User: My target is a bacterial alpha-D-phosphohexomutase C-terminal domain-containing protein, possibly just one domain of it, and my binder is an antibody Fv.

Target sequence: MLLRRIEEEYGPKGNVTKIDGLSVSFDDWRFNLRKSNTEPVIRLNVESRHNDALMRQKTEELLAKIVR

Starting design: VH: EVQLQQSGPELVKPGASVKISCKASGYTFTDSLMNWVKQSPEKSLEWIGEMYIKKGLTTYNQNFKAKATLTVDQSSSTAYMQLKSLTSEDSAVYYCARRSIQIGNGIILKIDVWGTGTTVTVSS VL: DIQMTQSPASLSASVGATVTITCRTSENVDNDLAWYQQRQGKSPQLLVYAASSLADGVPSRFSGSGSGTQYSLKINSLQSEDVARYYCQHSYDYPYTFGGGTQLEIK

Predicted complex (target, then binder):
């Protein structure tokens, strides 16, 4: 449910790949979201093109969507 | 040392409203969500809704949207639930429960601390 | 809404026994499943989260297992202090729902 919910919101706006959880790429940033196979944790990785403020903004935005 | 202290028992007449408080201590209030749960003999445990404290975002069980309103006072680390238009079916024990957000090597979400419970009795 | 069917509704076992409580869900909850213990007159307490992860401070004689639509809580070496009502709960999708509970007694 989590991955499907996030894909429905973000997927149409970017390029989706699902090899290891959900990955969505945009022009200036991307994220990967997955459940761990070995630990009871959700893994979120957010990257940007030399824009730490954007990376932090999107990380907090995605965290708020994940905890809902 | 994490504690959720709820307000005391309520005895009320049908049609009235009550506001239950849940005071949090021992953690950073805004780094969590607050859940509310009804416990009755007939329906056991029912999830009412939750609020993401930092964002003020509330999600309700559809069955409780017309009954319950969730609010917070961040300055006092207190969550509230108001129940309106009370009937005998609203007589129950009500709990607040923290959903912690643990961020480290990954994100862990769990409902790990429950409040002391508030008994609401709606008399005729 | 996801229906949670807990079984048995009640059970009685001797100190030292092993007991298992099951929780069947009406659809896949992808291990977003928790177990709670509620002793009489007390608030619920978390035992297991994410189907199989033991909460802090919970004795290792408790364990959770399962996947998909079938989950279990196992108690090894049952103690008198384990008399309580046990609930499963999913957090896979809104609304969150609970099982009907299992009352555990000591013979």
């Amino acid at each position: 449910m989590l991955l499907r919910r996030i894909e429905e919101e973000y997927g149409p706006k970017g390029n989706v790949t699902k090899i290891d959880g959900l990955s969505v790429s945009f022009d200036d940033w991307r994220f990967n979201l997955r459940k761990s196979n070995t630990e009871p944790v959700i893994r979120l990785n957010v990257e940007s093109r030399h824009n730490d403020a954007l990376m932090r903004q999107k990380t907090e935005e995605l965290l708020a969507k994940i905890v809902r | 040392e994490v504690q959720l202290q709820q307000s005391g028992p309520e005895l009320v007449k049908p049609g009235a409203s009550v506001k239950i408080s849940c005071k949090a201590s021992g953690y950073t209030f805004t780094d969590s969500l607050m859940n509310w749960v009804k416990q009755s003999p007939e329906k056991s445990l029912e999830w009412i809704g939750e609020m993401y404290i930092k964002k003020g975002l509330t999600t309700y069980n559809q069955n409780f949207k017309a009954k319950a309103t969730l609010t917070v006072d961040q300055s006092s680390s207190t969550a509230y639930m108001q129940l309106k238009s009370l009937t005998s079916e609203d007589s129950a024990v009500y709990y607040c429960a923290r959903r912690s957000i643990q961020i480290g090597n990954g994100i862990i979400l769990k409902i790990d601390v429950w409040g002391t419970g508030t008994t609401v009795t709606v008399s005729s | 809404d996801i229906q949670m069917t807990q079984s048995p509704a009640s059970l009685s076992a001797s100190v030292g026994a092993t007991v298992t409580i099951t929780c069947r869900t009406s659809e896949n909850v992808d291990n977003d499943l928790a177990w709670y213990q509620q002793r009489q007159g007390k608030s619920p307490q978390l035992l297991v989260y994410a189907a199989s992860s033991l909460a802090d401070g919970v004795p290792s004689r408790f364990s959770g297992s399962g996947s998909g639509t079938q989950y279990s809580l196992k108690i090894n070496s049952l103690q008198s202090e384990d008399v309580a009502r046990y609930y499963c709960q999913h957090s896979y999708d809104y609304p969150y729902t609970f099982g009907g509970g299992t009352q555990l007694e000591i013979k």

How does this design sit on the target?

Advisor: All the structures and binding effects here are computed, not measured. Numbering is sequential along each chain, and binder residues are marked VH or VL.

In CDR-H3, VH I107 forms a backbone-to-backbone hydrogen bond with target I42 and rests against target I42 and L63, while VH N105 hydrogen-bonds to target R43. VH L33, Y52, I101 and L109 gather around the target's helical V67. VL D30 and D32 form salt bridges with target K35, VL Y49, A50 and S53 cover target P40, and CDR-L3 reaches the target's two ends, M1 and R68.

User: Does VH L33Y make the binder less effective?

Advisor: Yes, it is predicted to be less effective. This CDR-H1 leucine lies against target V67, whereas tyrosine hydrogen-bonds to that residue's backbone. Contacts with target I66 and R68 appear elsewhere, but VH Y52 leaves target A64, and VH R99 and N105 each lose a hydrogen bond. The larger ring may unsettle its neighbours.

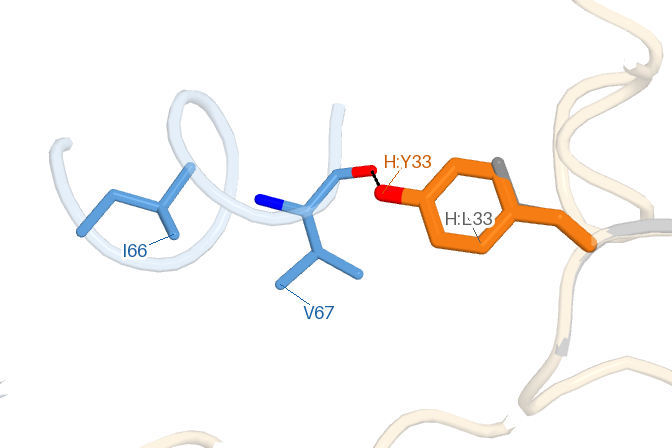
VH L33Y near target I66 and V67, with the old binder laid onto the new pose, the old side chain gray, the new one orange and target residues blue. Each close-up shows one of several predicted models, with close polar atoms joined by dashes; the text follows the consensus of the predictions, so the two can differ.

User: I only have budget for variants that improve binding. Does VH L33M qualify?

Advisor: It doesn't; predicted binding goes down. The variant has no reliable modelled pose, so contacts cannot explain the result. Branched leucine may simply fit against target V67 better than flexible methionine does.

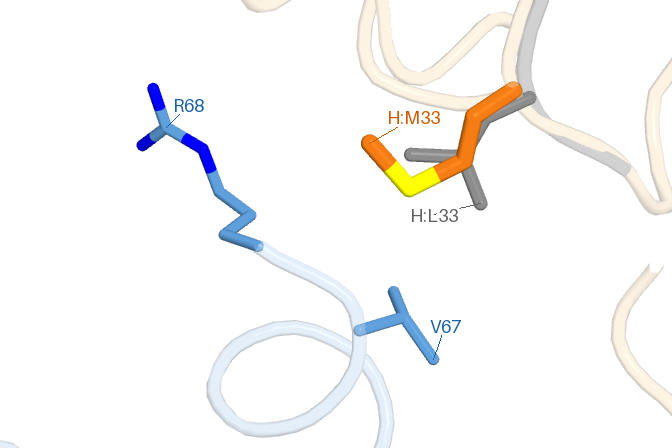
VH L33M with target V67 and R68.

User: What does VH Y52W do to affinity?

Advisor: It lowers the predicted affinity. In CDR-H2, tryptophan keeps tyrosine's contacts with target A64 and V67 and also reaches target R68. Meanwhile, VL Y94 loses its hydrogen bond to the target R68 backbone. The bigger ring may be awkward to accommodate at the end of this helix.

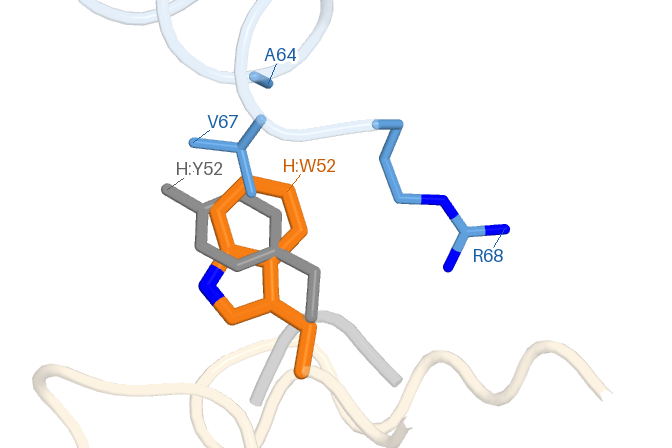
VH Y52W with target A64, V67 and R68.

User: Predict the effect of VL Y94W on complex formation.

Advisor: Complex formation is predicted to be favoured, making this the best design so far. The CDR-L3 tyrosine touches target R68 and hydrogen-bonds to its backbone. Tryptophan gives up that bond but lies against both target R5 and R68. VL D93 also gains a salt bridge to target R5, while VH R99 loses its hydrogen bond to target V67. A broad aromatic face suits arginine side chains, which, with the new salt bridge, plausibly outweighs the lost bonds.

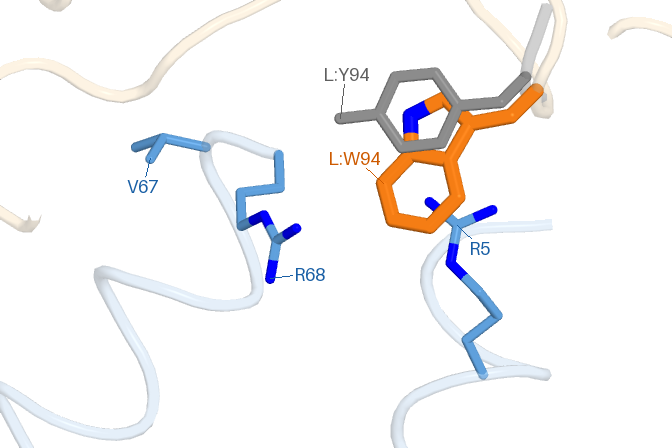
VL Y94W with target R5, V67 and R68.

User: Is adding VL S91T harmful or helpful?

Advisor: Neither, according to the prediction. Serine and threonine both lack a stable target contact at this CDR-L3 position, so the extra methyl group seems to have little to act on. Serine stays.

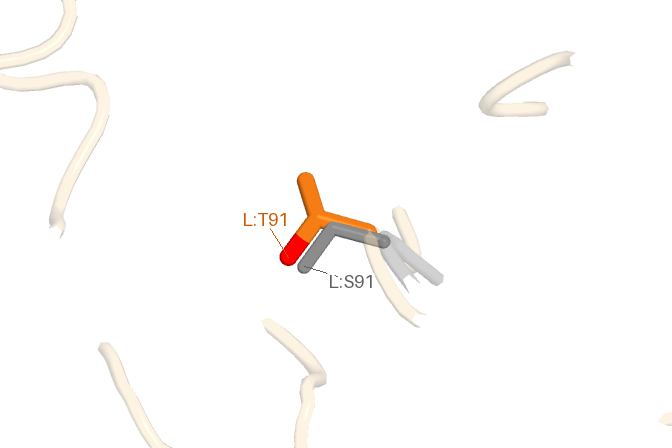
VL S91T, with no target residue close enough to draw.

User: Does VH I107T undermine what the best design so far does well?

Advisor: Yes, predicted binding falls sharply. Isoleucine joins CDR-H3 to the target strand at I42 and nestles against target I42 and L63. With threonine, the binder cannot be placed with confidence. A likely inference is that a smaller, polar side chain suits this hydrophobic patch poorly.

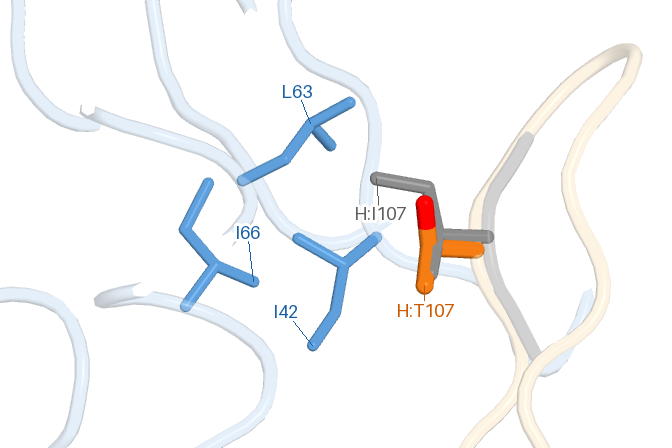
VH I107T with target I42, L63 and I66.

User: With VL W94 in place, does VH Y52W make the binder less effective?

Advisor: Yes, it is again predicted to be less effective. Tryptophan adds target R68 to the existing A64 and V67 contacts, and VH I107 picks up target I66. Nothing is lost, so the contacts don't explain the decline. The hydrogen bond lost with this replacement earlier is therefore unlikely to be the whole story.

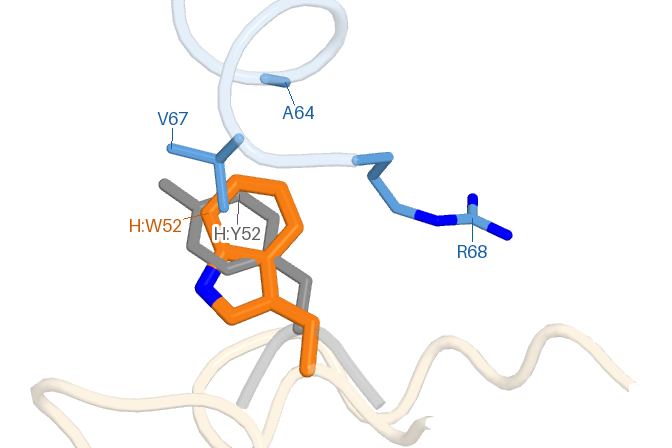
VH Y52W in the design carrying VL W94, with target A64, V67 and R68.

User: Does VH I107V earn a place in my budget?

Advisor: It doesn't; computed binding goes down. Valine preserves the backbone hydrogen bond with target I42 but, being one carbon shorter, loses the packing against target I42 and L63. VH N105 also loses a hydrogen bond to target R43. This suggests that the side chain's reach matters along with the backbone pairing.

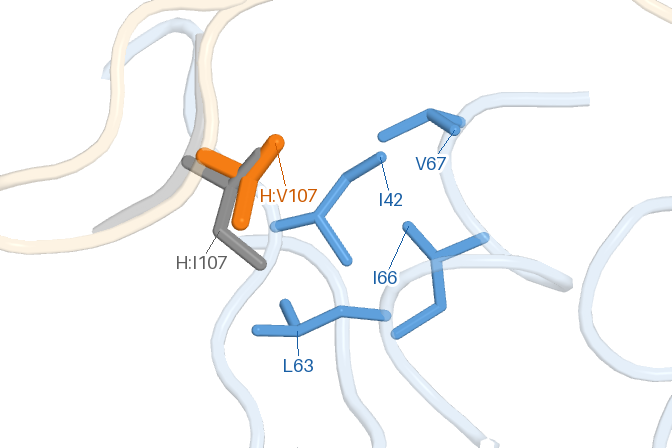
VH I107V with target I42, L63, I66 and V67.

User: What does VH L57W do to affinity?

Advisor: Nothing meaningful; predicted affinity holds steady. In the best design so far, this CDR-H2 leucine touches target R68. Tryptophan keeps that contact and adds target A64, but VH T59 loses its hydrogen bond to target R68. The gain and loss may cancel, and leucine stays.

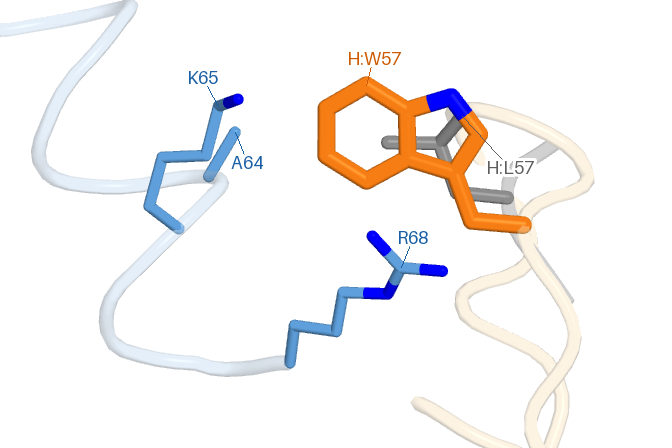
VH L57W with target A64, K65 and R68.

User: Predict how VH I107M affects complex formation.

Advisor: Complex formation is predicted to be strongly disfavoured. Methionine retains the backbone bond and the packing against target I42 and L63, and even reaches target I66, so the contacts don't account for the drop. Taken with threonine and valine, it suggests that this site prefers isoleucine's combination of size, nonpolar character and branching next to the backbone.

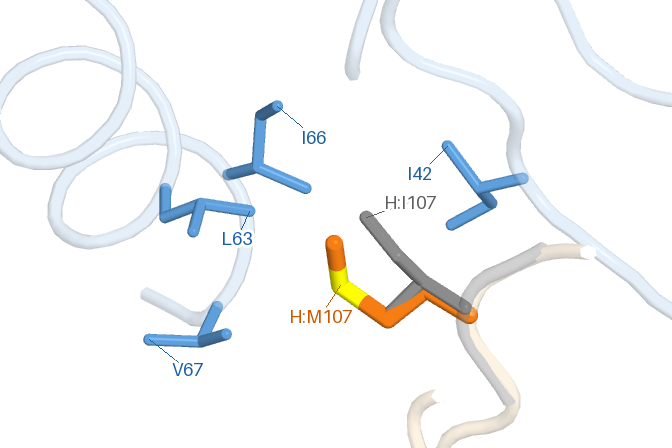
VH I107M with target I42, L63, I66 and V67.

User: Is VH I108R harmful or helpful?

Advisor: Helpful, by the prediction, and it joins VL Y94W in the best design so far. This CDR-H3 isoleucine touches only target V41, while arginine lies along both P40 and V41 in that target loop. No new salt bridge appears. The benefit may come from arginine's long hydrocarbon stem covering more of the loop while its charged tip stays in water.

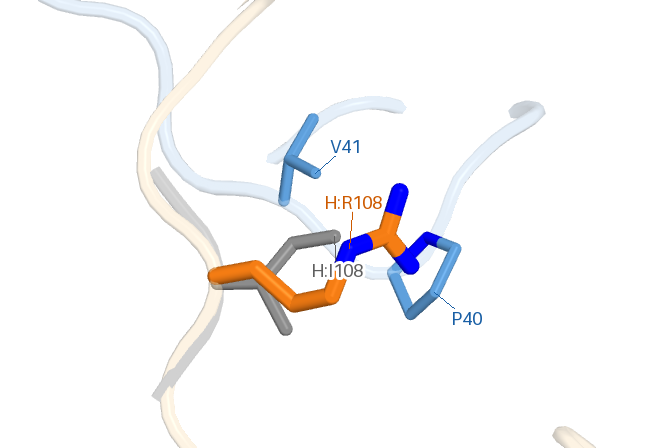
VH I108R with target P40 and V41.

User: Does VH R99P undermine that design?

Advisor: Yes, it is predicted to weaken binding severely. The arginine, at the base of CDR-H3, only grazes target V67 and R68, yet the proline variant has no dependable pose. Proline restricts the backbone and removes its amide hydrogen, so it may distort the loop that carries much of the interface.

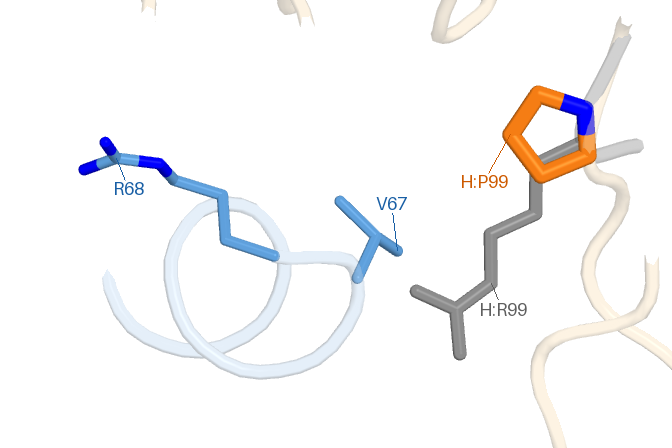
VH R99P, laid onto the earlier design's pose, with target V67 and R68.

User: Does VL Y49D leave the binder less effective?

Advisor: Yes, modelled binding is weaker. This framework tyrosine rests on target P40, whereas aspartate makes no lasting contact. Further away, VH T59 loses its hydrogen bond to target R68, and VH I103 and I107 lose their packing against target L63 and I42, respectively. Aromatic rings pair well with proline, and removing this support may shift the whole binder.

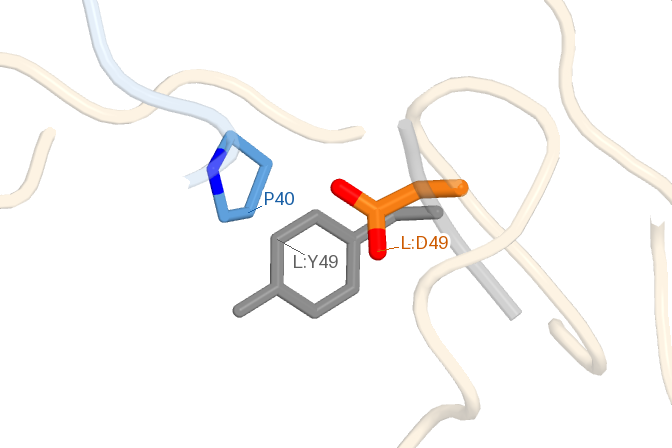
VL Y49D with target P40.

User: Does VL D32E qualify as an improvement worth paying for?

Advisor: It doesn't; binding is expected to go down. Both acids form a salt bridge from CDR-L1 to target K35, so the contacts show no cause. Glutamate's extra methylene may make the same bridge more costly to hold in place.

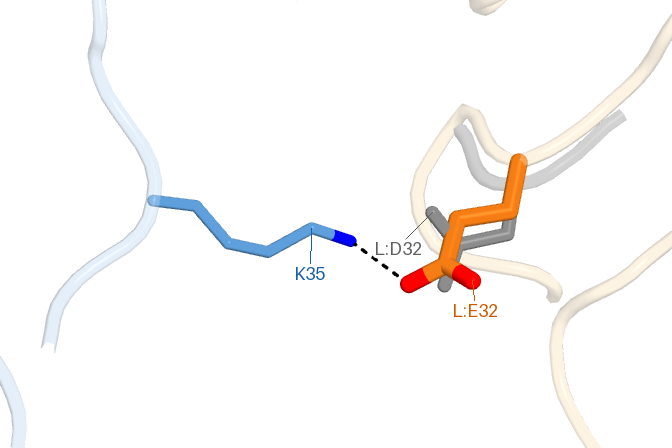
VL D32E with target K35.

User: What does VH R99K do to affinity?

Advisor: It raises the predicted affinity, and the replacement is carried into the best design so far. Where arginine only brushes target V67 and R68, lysine hydrogen-bonds to the target V67 backbone. VH L33 also gains contact with target R68. Lysine's compact charged tip may reach the backbone carbonyl more easily, without the constraint that proline puts on the loop.

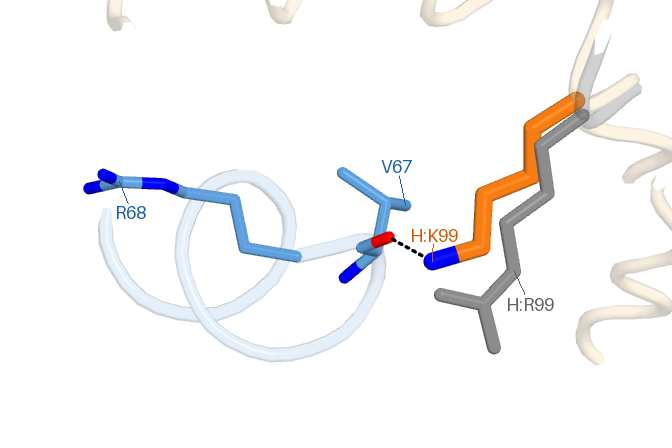
VH R99K with target V67 and R68.

User: On this design, predict the effect of VL S91T on complex formation.

Advisor: It is predicted to leave complex formation essentially unaffected. As before, neither side chain engages the target consistently, and serine is retained.

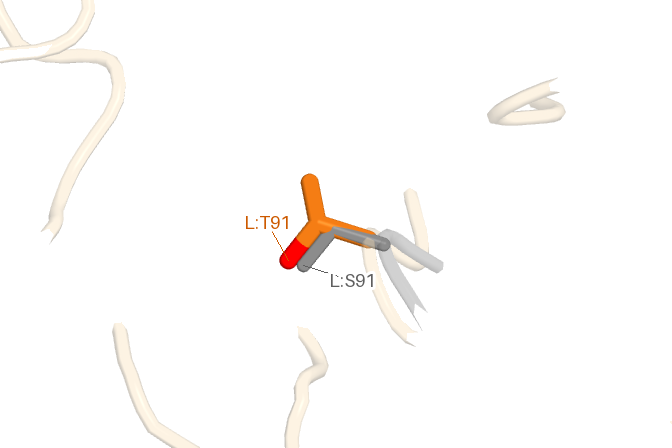
VL S91T in the design carrying VH K99, with no target residue near enough to show.

User: Is VL V29I harmful or helpful?

Advisor: Neither, apparently; computed binding is about the same. Neither valine nor isoleucine holds a target contact from this CDR-L1 position, which probably explains why the extra carbon matters little. Valine stays.

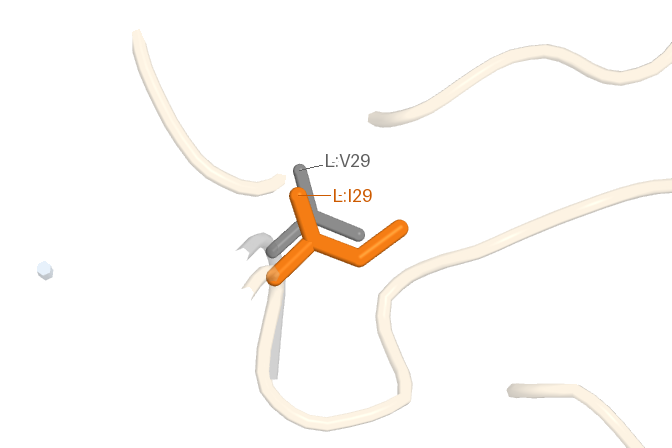
VL V29I, with no target residue close enough to draw.

User: Which design is best overall?

Advisor: The one combining VL Y94W, VH I108R and VH R99K. It is predicted to bind far better than the starting design, and its interface is modelled with confidence.

Final design: VH: EVQLQQSGPELVKPGASVKISCKASGYTFTDSLMNWVKQSPEKSLEWIGEMYIKKGLTTYNQNFKAKATLTVDQSSSTAYMQLKSLTSEDSAVYYCARKSIQIGNGIRLKIDVWGTGTTVTVSS VL: DIQMTQSPASLSASVGATVTITCRTSENVDNDLAWYQQRQGKSPQLLVYAASSLADGVPSRFSGSGSGTQYSLKINSLQSEDVARYYCQHSYDWPYTFGGGTQLEIK

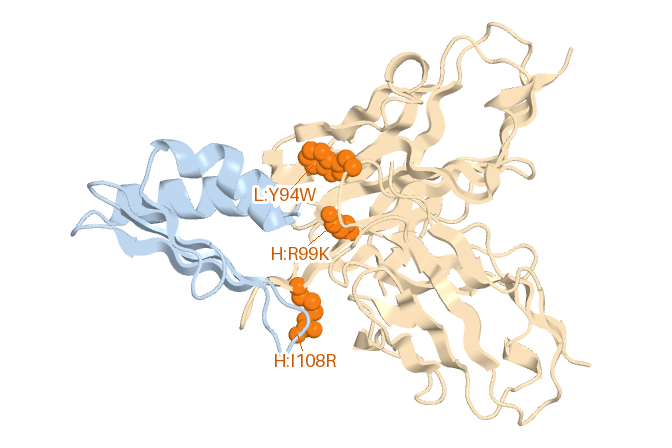
The whole final complex, with the target pale blue, the binder pale orange and the side chains that differ from the start as orange spheres.

User: What does this target want from a binder?

Advisor: The predictions favour a CDR-H3 that pairs with the backbone of target I42 and places isoleucine at VH 107 against target I42 and L63. Around target V67, they favour leucine at VH 33, tyrosine at VH 52 and a lysine at VH 99 that bonds to the target backbone. VH I101, I103 and L109 add hydrophobic contacts, and VH N105 bonds to target E39 and R43, though no variant tests these positions.

Around that core, they favour tryptophan at VL 94 against target R5 and R68, arginine at VH 108 along target P40 and V41, and tyrosine at VL 49 on target P40. Target K35 pairs with VL D30 and D32, with the shorter acid preferred at VL 32.

They argue most strongly against threonine or methionine at VH 107 and proline at VH 99, and also against shortening VH 107, enlarging VH 33 or 52, or putting aspartate at VL 49. Small replacements away from the target change little, and extra contacts alone do not guarantee better predicted binding: side-chain shape appears to matter too.